A tryptophan, the only one in its binding site, sits in a loop of the Link domain of mouse Stabilin-1, our target. The binder is an antibody Fv, and each round compares a variant with the template, the best design so far. Every structure and binding verdict here comes from computation, not from experiment.

Target sequence: GVFHIQATSGPYGLTFSEAKEACEGQGAVLASLPQLSAAQQLGFHVCFVGWLANGSAAHPVVTPAADCGNNRVGVVSLGVRKNLSELWDAYCYR

Starting design: VH: QITLKESGPTLVKPTQTLTLTCTVSGFSLTEYAVNWIRQPPGKALEWLGVIFNGGYTHYNAAFMSRLTITKDNSKNQVVLTMNNMDPVDTATYYCARPVPKEPPNGFLYWGQGTLVTVSS VL: DIQMTQSPSSLSASVGDRVTITCKASQDISELLAWYQQKPGKAPKLLIYDASTRATGVPDRFSGSGYGTDFTFTISSLQPEDIATYFCQQYFNREVTFGQGTKLEIK

Predicted structure:
């Protein structure tokens, strides 16, 4: 299934290519948006933005809260990023 | 009602250690990061660092050798410790909380600030 | 370290005027930029985040735009209560830096 990982340096520490490498180091690949959406519908809830396989950055929200999703439910996406050197977490799929 | 309030000494001598406490209300430190920012009189704001909801810290490189941020989730307190104070560190010190979204790229709630003067 | 350069450093305008302030980042920061208003003796007030999103309760006359390195903040029709210093803030790669500010006065 889908899981969330962070850089060893803490939250929001991975470029897109580093996120891909981090997932591969866990025997996984970057998750696709449909995979993250399916996980979210099954209760997967994370309040950190992470890279997805298509170069987008997003996070899954099940329980909308002040610190997570700004009262939205579902996959909250920043869209496909033009600058792949941005630092986010990662969502991996295995 | 979300509030943050800075407390601690207002006068510190050079070389001494500054300790400031940010007491928060209306939100949980297990859910939100808290940032420390300062503003020297008449000058731009300077970001000092952040403590994330999970407890990880990240500091401005210019201050990291003498800066520590800790917290006590049960007491709703975030503590800034800055060693070896110098007169150039005279500033109003603020704690702040980001917008209720990720990424947290704007500080929506600020404390009122506390002026810390560093002089002999 | 990402530097934020604001222009102008000060300006004077009449009530009803359109006011424009710019920030230039020393590197590409995507849309990860905020704008603040600060009145003397007060903490900053967040107006705009993500380059163009108004914070809750901020009047429509305040707007922002930009992506990458060049950002613009606009007050569409200046009101007497808008006298303040305005400044930008970037949050790229967990680094936060602020612009030096633009002091806005009414003629």
């Amino acid at each position: 299934g889908v899981f969330h990982i962070q850089a060893t340096s803490g939250p929001y520490g991975l470029t897109f290519s580093e996120a891909k490498e981090a997932c591969e180091g866990q025997g996984a690949v970057l998750a696709s948006l449909p995979q993250l959406s399916a996980a979210q519908q099954l209760g997967f809830h994370v309040c950190f933005v992470g890279w997805l396989a298509n170069g987008s950055a997003a996070h899954p929200v099940v329980t909308p809260a002040a610190d997570c999703g700004n009262n939205r439910v579902g996959v909250v996406s920043l869209g496909v990023r033009k600058n792949l050197s941005e630092l986010w977490d990662a969502y991996c799929y295995r | 009602q979300i509030t943050l309030k800075e407390s601690g000494p207002t006068l510190v001598k050079p070389t001494q250690t500054l300790t400031l406490t940010c007491t928060v209300s209306g939100f949980s430190l297990t859910e939100y990061a808290v940032n420390w920012i300062r503003q020297p009189p008449g000058k731009a704001l300077e970001w000092l660092g952040v403590i994330f909801n999970g407890g990880y810290t990240h500091y401005n490189a210019a201050f990291m050798s003498r800066l520590t941020i800790t917290k006590d989730n049960s007491k709703n307190q975030v503590v800034l410790t800055m060693n070896n104070m110098d007169p150039v560190d005279t500033a109003t010190y603020y704690c702040a909380r980001p917008v209720p979204k990720e990424p947290p790229n704007g500080f929506l709630y600020w404390g009122q600030g506390t002026l810390v003067t560093v002089s002999s | 370290d990402i530097q934020m350069t604001q222009s102008p450093s000060s300006l004077s305008a009449s009530v009803g005027d359109r006011v424009t302030i710019t920030c230039k980042a020393s590197q590409d920061i995507s849309e990860l930029l905020a704008w603040y208003q600060q009145k003397p003796g007060k903490a900053p007030k967040l107006l705009i985040y993500d380059a163009s999103t108004r914070a809750t309760g901020v009047p429509d006359r305040f707007s922002g735009s930009g992506y990458g390195t060049d950002f613009t903040f606009t007050i569409s029709s200046l009101q007497p209560e808008d006298i303040a210093t305005y400044f930008c803030q970037q949050y790229f790669n967990r680094e936060v830096t602020f612009g030096q500010g633009t002091k806005l006065e009414i003629k």

Numbering runs sequentially along each chain, not by an antibody scheme. At the start, that tryptophan, target W88, lies against heavy-chain P103 and light-chain L32. The heavy chain also reaches target S9 to Y12 and the loop around D67, while the light chain covers the stretch from target R81 to E86.

Problem: Does light-chain L32K weaken or strengthen predicted binding?

Solution: Neither; the prediction holds steady. This CDR-L1 leucine rests on target W88, and lysine keeps that contact, presumably through its hydrocarbon stem. Its positive charge lands near target R81, while heavy-chain K101 gains backbone hydrogen bonds to the target. These effects may cancel, and the template keeps leucine.

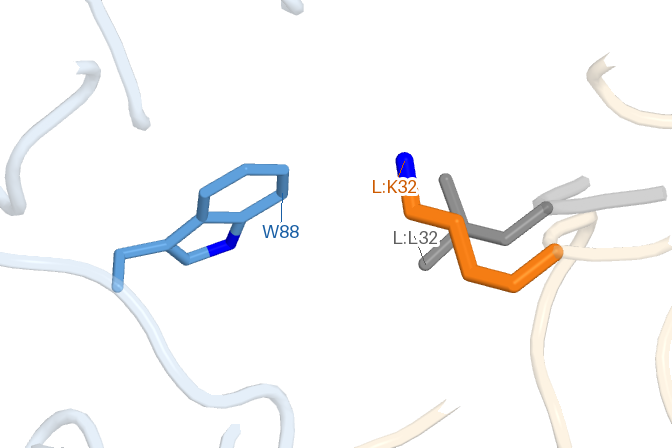
Light-chain L32K beside target W88, with the old side chain gray, the new one orange and the target blue. Here and below, any dashes link polar atoms that lie close in one sampled model; the discussion ignores those that don't recur across predictions.

Problem: Is binding modelled as tighter or looser after light-chain E31W?

Solution: Far looser, in the model. The CDR-L1 glutamate forms a salt bridge with target R81. With tryptophan, the complex cannot be placed reliably, so there are no new contacts to read. Lost charge pairing and added bulk are both plausible causes. Glutamate stays.

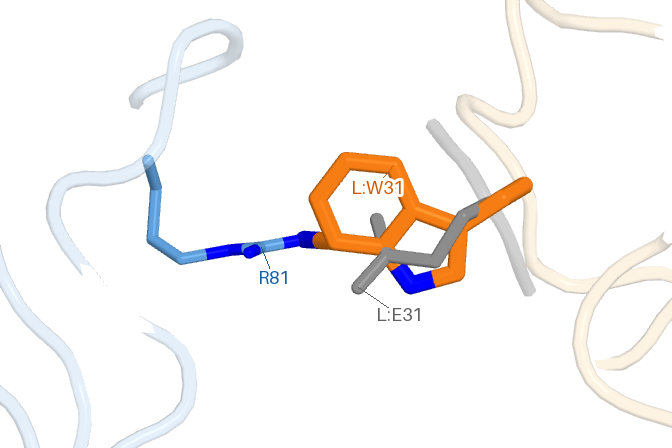
Light-chain E31W with target R81.

Problem: Which better describes light-chain E31D: a stronger predicted binder than the template, or a weaker one?

Solution: Neither; it is expected to bind equivalently. Aspartate is one carbon shorter, yet it still pairs with target R81 and still sits near the like-charged E86. Alongside the previous round, this suggests that an acid of either length suits the spot. The template is unchanged.

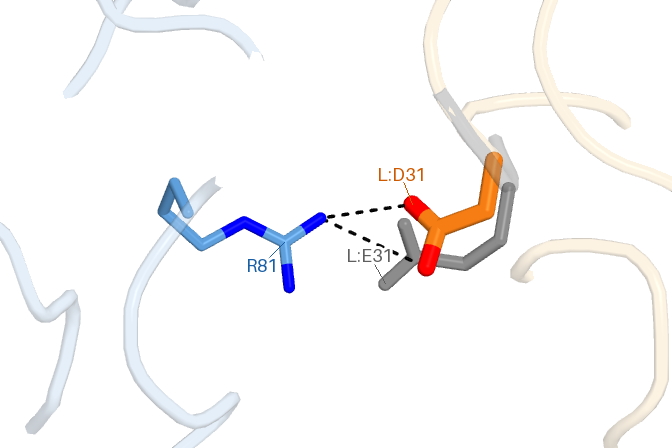
Light-chain E31D with target R81.

Problem: Will heavy-chain P103Y let the binder engage the target more strongly?

Solution: No, about as strongly, by prediction. Proline in CDR-H3 touches target L78 and W88. Tyrosine keeps both, reaches target V49 and Y12, and hydrogen-bonds to Y12 through its backbone. The extra contacts bring no clear advantage, so proline remains.

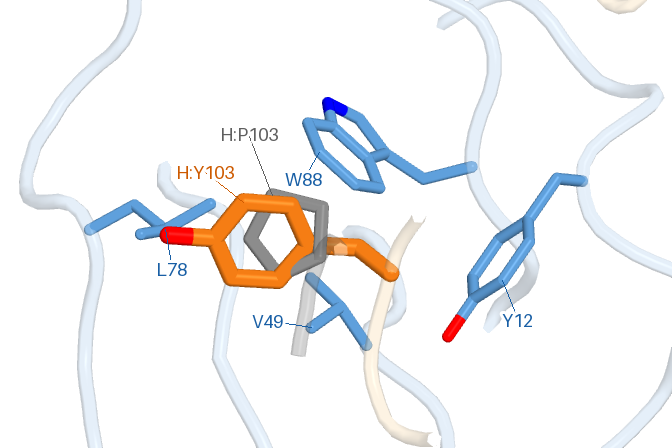
Heavy-chain P103Y among target Y12, V49, L78 and W88.

Problem: Is heavy-chain K101S/P103I worth synthesizing if the goal is tighter binding?

Solution: No, it is predicted to bind worse. Serine, like the lysine before it, only grazes the target loop around A66. Isoleucine keeps target W88 but trades L78 for V49. Farther off, target P11 loses its contacts with heavy-chain F52 and light-chain R94. Neither edit can be blamed alone, and both are dropped.

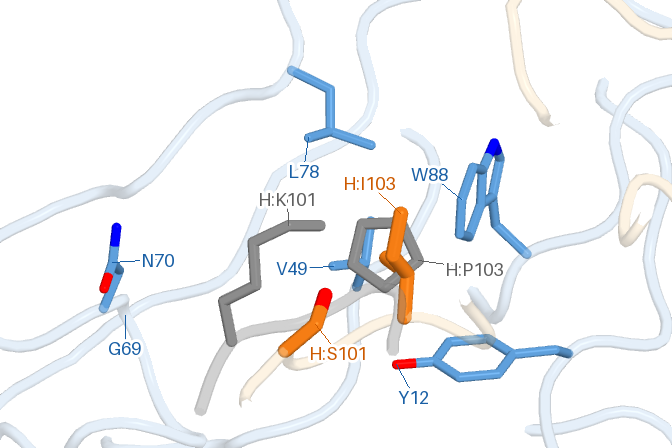
Heavy-chain K101S/P103I with target Y12, V49, G69, N70, L78 and W88.

Problem: Assuming heavy-chain Y32N were built, would it beat the template?

Solution: Probably not; the two are computed to be even. The CDR-H1 tyrosine leans on target D67 and hydrogen-bonds to its backbone, whereas asparagine makes no lasting contact. CDR-H3 may compensate, since heavy-chain V99 now meets target D67 and heavy-chain P100 reaches target Y12 and C47. Tyrosine is retained.

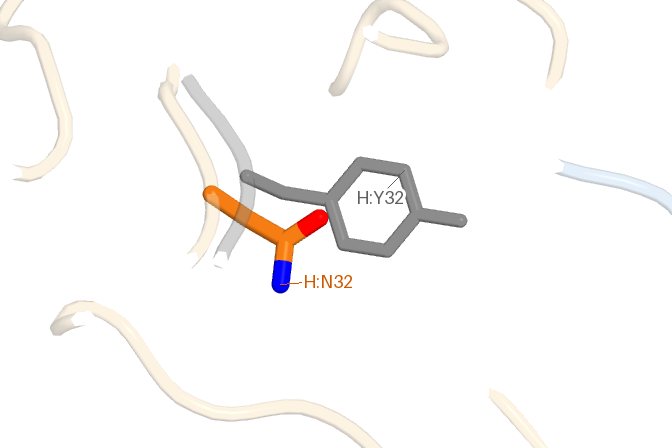
Heavy-chain Y32N, with the old binder overlaid on the new pose and no target residue near enough to draw.

Problem: Does heavy-chain Y56L weaken or strengthen predicted binding?

Solution: It strengthens predicted binding, and the variant becomes the template. The CDR-H2 tyrosine covers target S9, G10 and P11 and hydrogen-bonds to the S9 backbone. Leucine touches only S9. Meanwhile, light-chain R94 shifts a hydrogen bond from the backbone of target S9 to that of G10, and heavy-chain K101 meets target C47. A smaller nonpolar side chain may let its neighbors settle better.

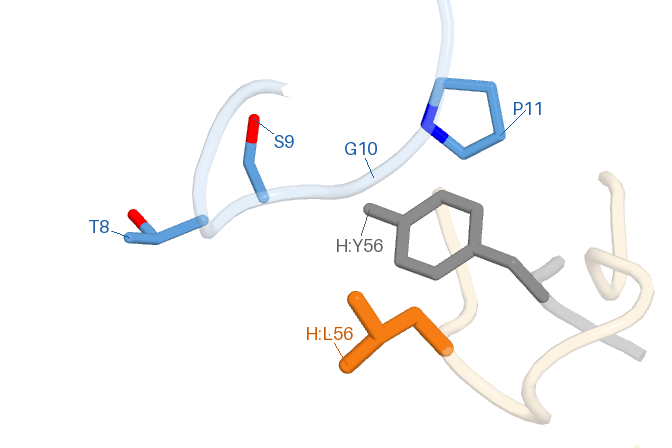
Heavy-chain Y56L beside target T8, S9, G10 and P11.

Problem: Tighter or looser binding after heavy-chain P103R?

Solution: Tighter, the model predicts, so the edit joins the template. Proline here contacts target V49 and L78. Arginine keeps them, adds W88, and hydrogen-bonds to target Y12 through its backbone. Heavy-chain K101 and E102 gain backbone bonds too, although heavy-chain R97 loses a salt bridge to target D67.

Arginine's long stem and flat, charged tip can suit a hydrophobic patch with an aromatic ring. Still, tyrosine makes similar contacts on the earlier template without benefit, so contacts alone do not explain the gain.

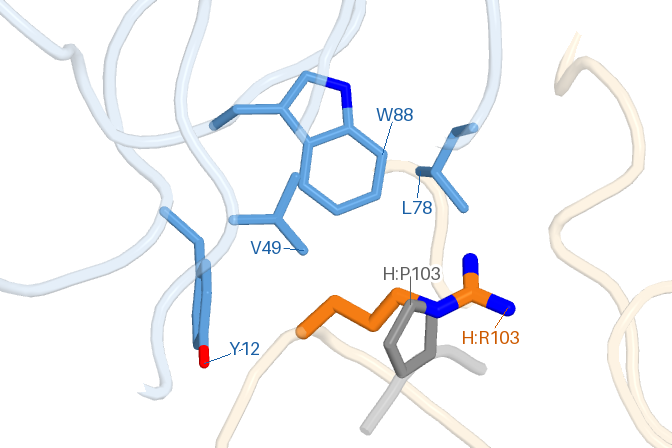
Heavy-chain P103R with target Y12, V49, L78 and W88, the old binder overlaid on the new pose.

Problem: Is light-chain F92L better described as a stronger binder than the template, or a weaker one?

Solution: Neither; the predictions are equivalent. The CDR-L3 phenylalanine spans target N83, S85 and E86, while leucine reaches only E86. Light-chain D28 picks up target N83, perhaps covering the loss. The edit is not kept.

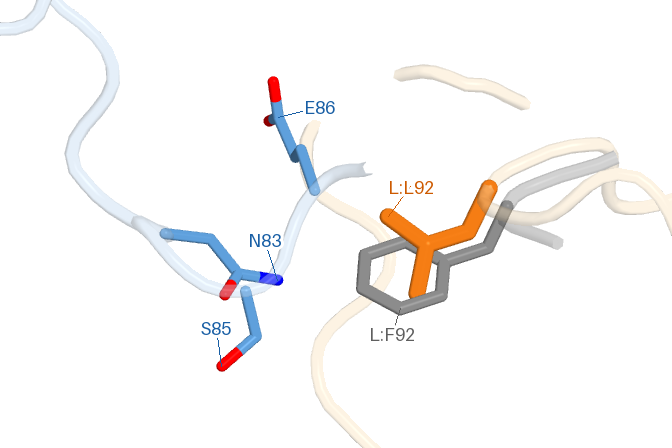
Light-chain F92L beside target N83, S85 and E86.

Problem: Will heavy-chain P100R make the binder hold the target more strongly?

Solution: No, the modelled hold is about the same. Proline only brushes target D67, and arginine settles against it without forming a salt bridge. In exchange, heavy-chain K101 and E102 lose backbone bonds to target D67 and C47, respectively. It looks like an even trade, and the template stands.

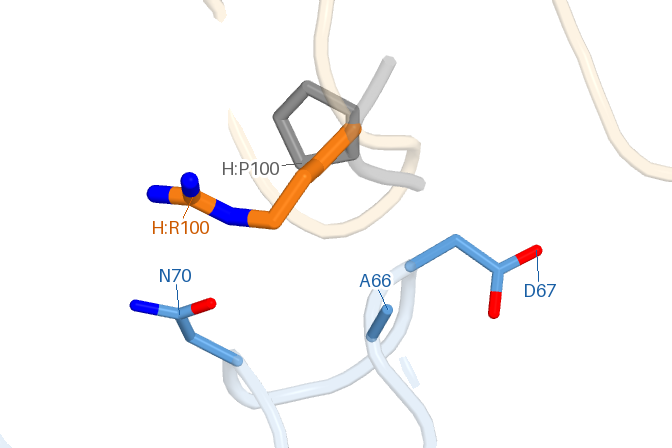
Heavy-chain P100R near target A66, D67 and N70.

Problem: For tighter binding, is heavy-chain E102K worth making?

Solution: No, it is expected to bind worse. Glutamate nestles among target C47, F48, V49, H59 and C68. Its side chain hydrogen-bonds to the backbone of target G69, and its own backbone bonds to target Y12, C47 and V49. Lysine gives all this up to contact target N70 alone. A likely reason is that its amine cannot accept a hydrogen bond as a carboxylate does. Glutamate stays.

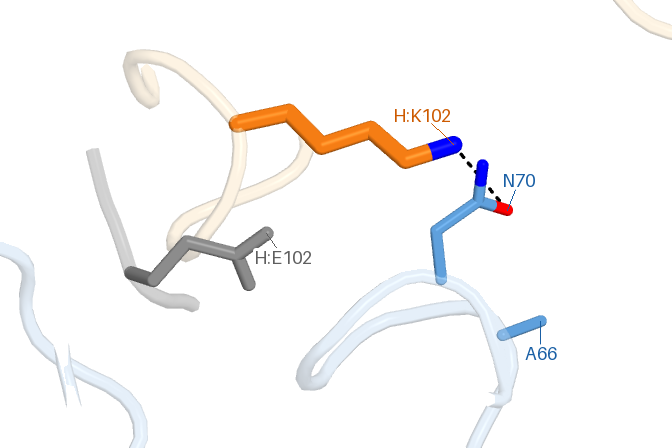
Heavy-chain E102K with target A66 and N70, the old binder overlaid on the new pose.

Problem: If heavy-chain F52W/K101R were built, would it outbind the template?

Solution: Probably not; they are predicted to tie. Tryptophan keeps phenylalanine's contact with target P11 and adds G10. Arginine reproduces lysine's contacts with target Y12, C47 and D67. Nearby, heavy-chain E102 loses its backbone bond to target C47. Neither edit is carried forward.

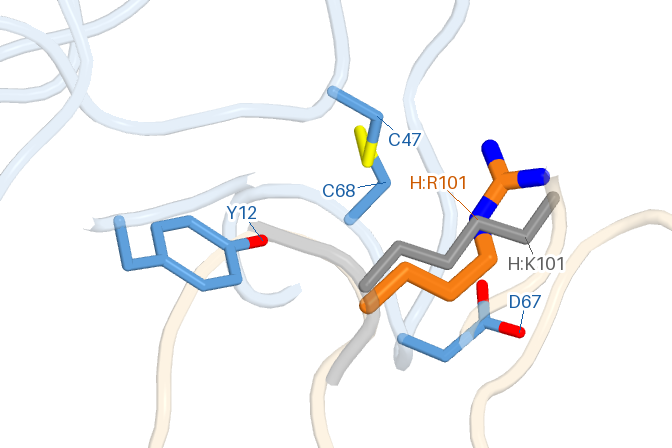
Heavy-chain K101R, one edit of the pair, with target Y12, C47, D67 and C68.

Problem: Does heavy-chain L56N weaken or strengthen binding to the target?

Solution: It weakens computed binding. Asparagine keeps leucine's contact with target S9, adds G10 and hydrogen-bonds to the T8 backbone, but heavy-chain K101 loses its packing on target C47 and its backbone bond to D67. Both tyrosine and asparagine hydrogen-bond to this target loop and both trail leucine, hinting that such a tether costs something elsewhere. Leucine remains.

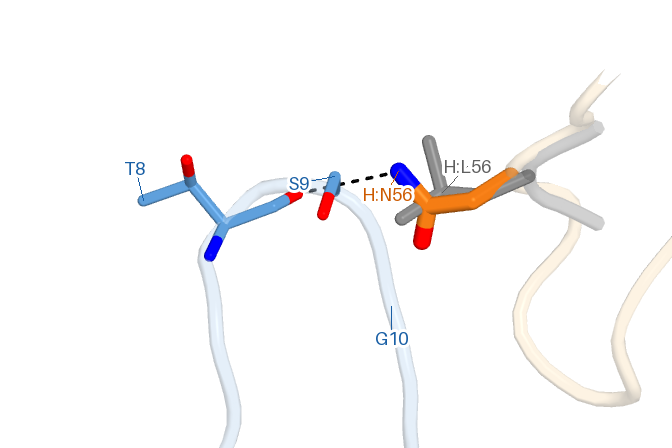
Heavy-chain L56N beside target T8, S9 and G10.

Problem: Tighter or looser binding after heavy-chain K101R alone?

Solution: Neither, really, according to the prediction. Arginine adds a salt bridge to target D67 and preserves the backbone bonds to target Y12 and D67, while heavy-chain R103 slips off target V49. The backbone may matter more here than the choice between two long basic side chains. The template keeps lysine.

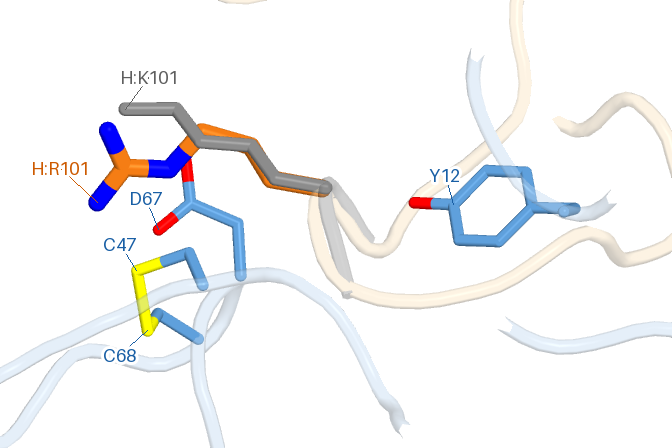
Heavy-chain K101R with target Y12, C47, D67 and C68.

Problem: Which better describes heavy-chain P104W: a stronger binder than the template, or a weaker one?

Solution: Probably a weaker one, though this prediction is uncertain. Both residues rest against target Y12. With tryptophan, however, heavy-chain K101 loses its backbone bond to Y12, and heavy-chain E102 loses one to target V49. Proline's compact, rigid ring may help hold CDR-H3 in shape, and it stays.

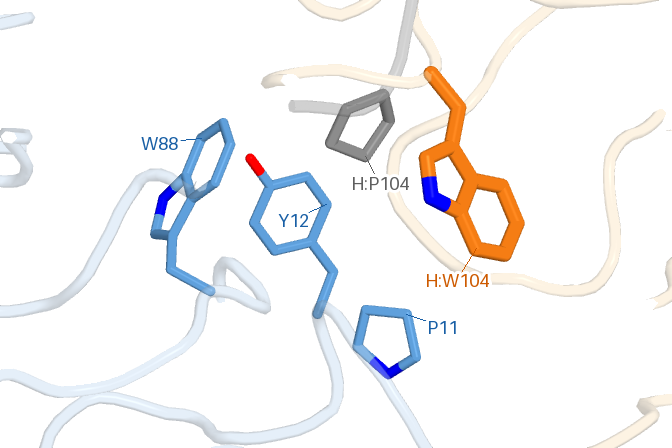
Heavy-chain P104W among target P11, Y12 and W88.

Problem: Will heavy-chain Y32H/P100R let the binder engage the target more strongly?

Solution: Yes, slightly more strongly in the model, and the pair enters the template. Histidine preserves tyrosine's hydrogen bond and packing with target D67. Arginine lies against target D67 and N70, where proline hardly reaches, while heavy-chain E102 loses its backbone bond to target C47. Since P100R alone is neutral, the histidine appears to matter, either by itself or together with the arginine.

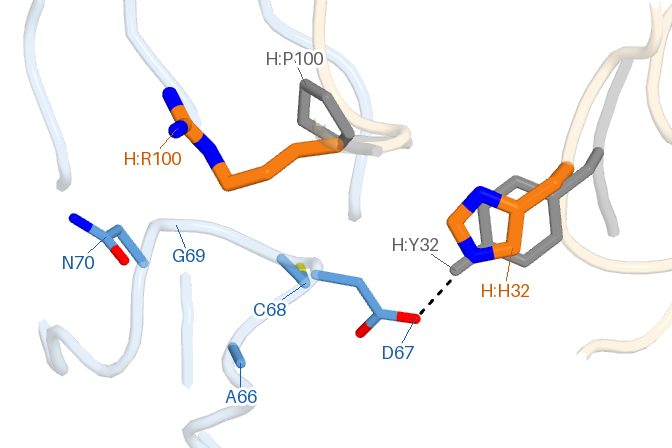
Heavy-chain Y32H/P100R along target A66, D67, C68, G69 and N70.

Problem: Is heavy-chain K101Y/light-chain R94W worth synthesizing for tighter binding?

Solution: No, the prediction is worse binding. Tyrosine keeps lysine's backbone bonds to target Y12 and D67. The CDR-L3 arginine hydrogen-bonds to target S9 and the backbone of G10 and P11, whereas tryptophan finds no stable partner. Heavy-chain E102 also loses contacts with target C47, V49 and H59. The missing arginine is a plausible cause, but this round cannot separate the edits. Both are dropped.

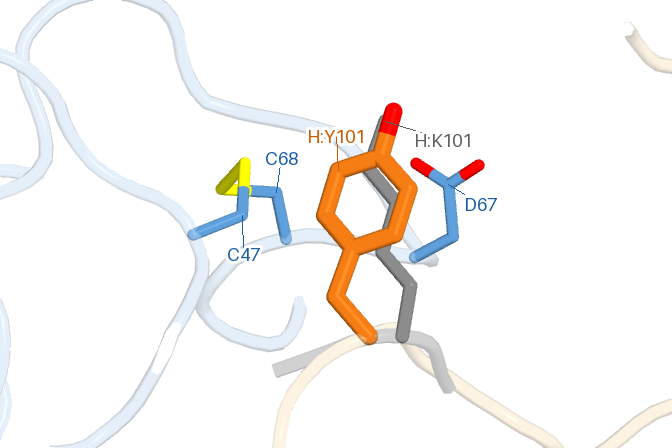
Heavy-chain K101Y with target C47, D67 and C68.

The best design overall carries heavy-chain Y32H/Y56L/P100R/P103R. It is predicted to bind far better than the start, and its interface is modelled with confidence.

Final design: VH: QITLKESGPTLVKPTQTLTLTCTVSGFSLTEHAVNWIRQPPGKALEWLGVIFNGGLTHYNAAFMSRLTITKDNSKNQVVLTMNNMDPVDTATYYCARPVRKERPNGFLYWGQGTLVTVSS VL: DIQMTQSPSSLSASVGDRVTITCKASQDISELLAWYQQKPGKAPKLLIYDASTRATGVPDRFSGSGYGTDFTFTISSLQPEDIATYFCQQYFNREVTFGQGTKLEIK

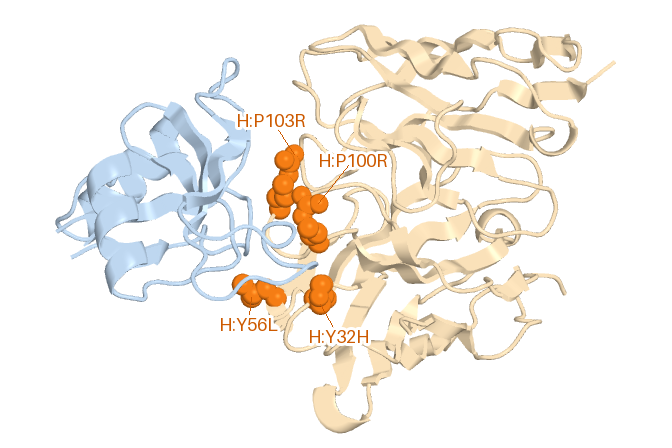
The final complex, with the target pale blue, the binder pale orange and the side chains that differ from the start as orange spheres.

For this target, the predictions favor a CDR-H3 whose backbone hydrogen-bonds to target Y12, V49 and D67. Within that loop, heavy-chain 101 takes lysine or arginine, 102 prefers glutamate to lysine, 103 does best with arginine across target V49, L78 and W88, and 104 is probably best left as proline. Histidine at heavy-chain 32 with arginine at 100 adds a little around target D67. Heavy-chain 52 accepts either aromatic tried against target P11, and heavy-chain 56 favors leucine despite its sparse contacts.

On the light chain, the predictions favor an acid at 31 facing target R81 and, less certainly, arginine at 94 along target S9 to P11. Light-chain 32 tolerates lysine, and 92 tolerates leucine.

The changes to avoid are tryptophan at light-chain 31, charge reversal at heavy-chain 102, hydrogen-bonding side chains at heavy-chain 56 and probably bulk at heavy-chain 104. The pairs heavy-chain K101S/P103I and heavy-chain K101Y/light-chain R94W also fall short. An extra contact often brings no predicted gain, so judge each edit by what happens to its neighbors as well.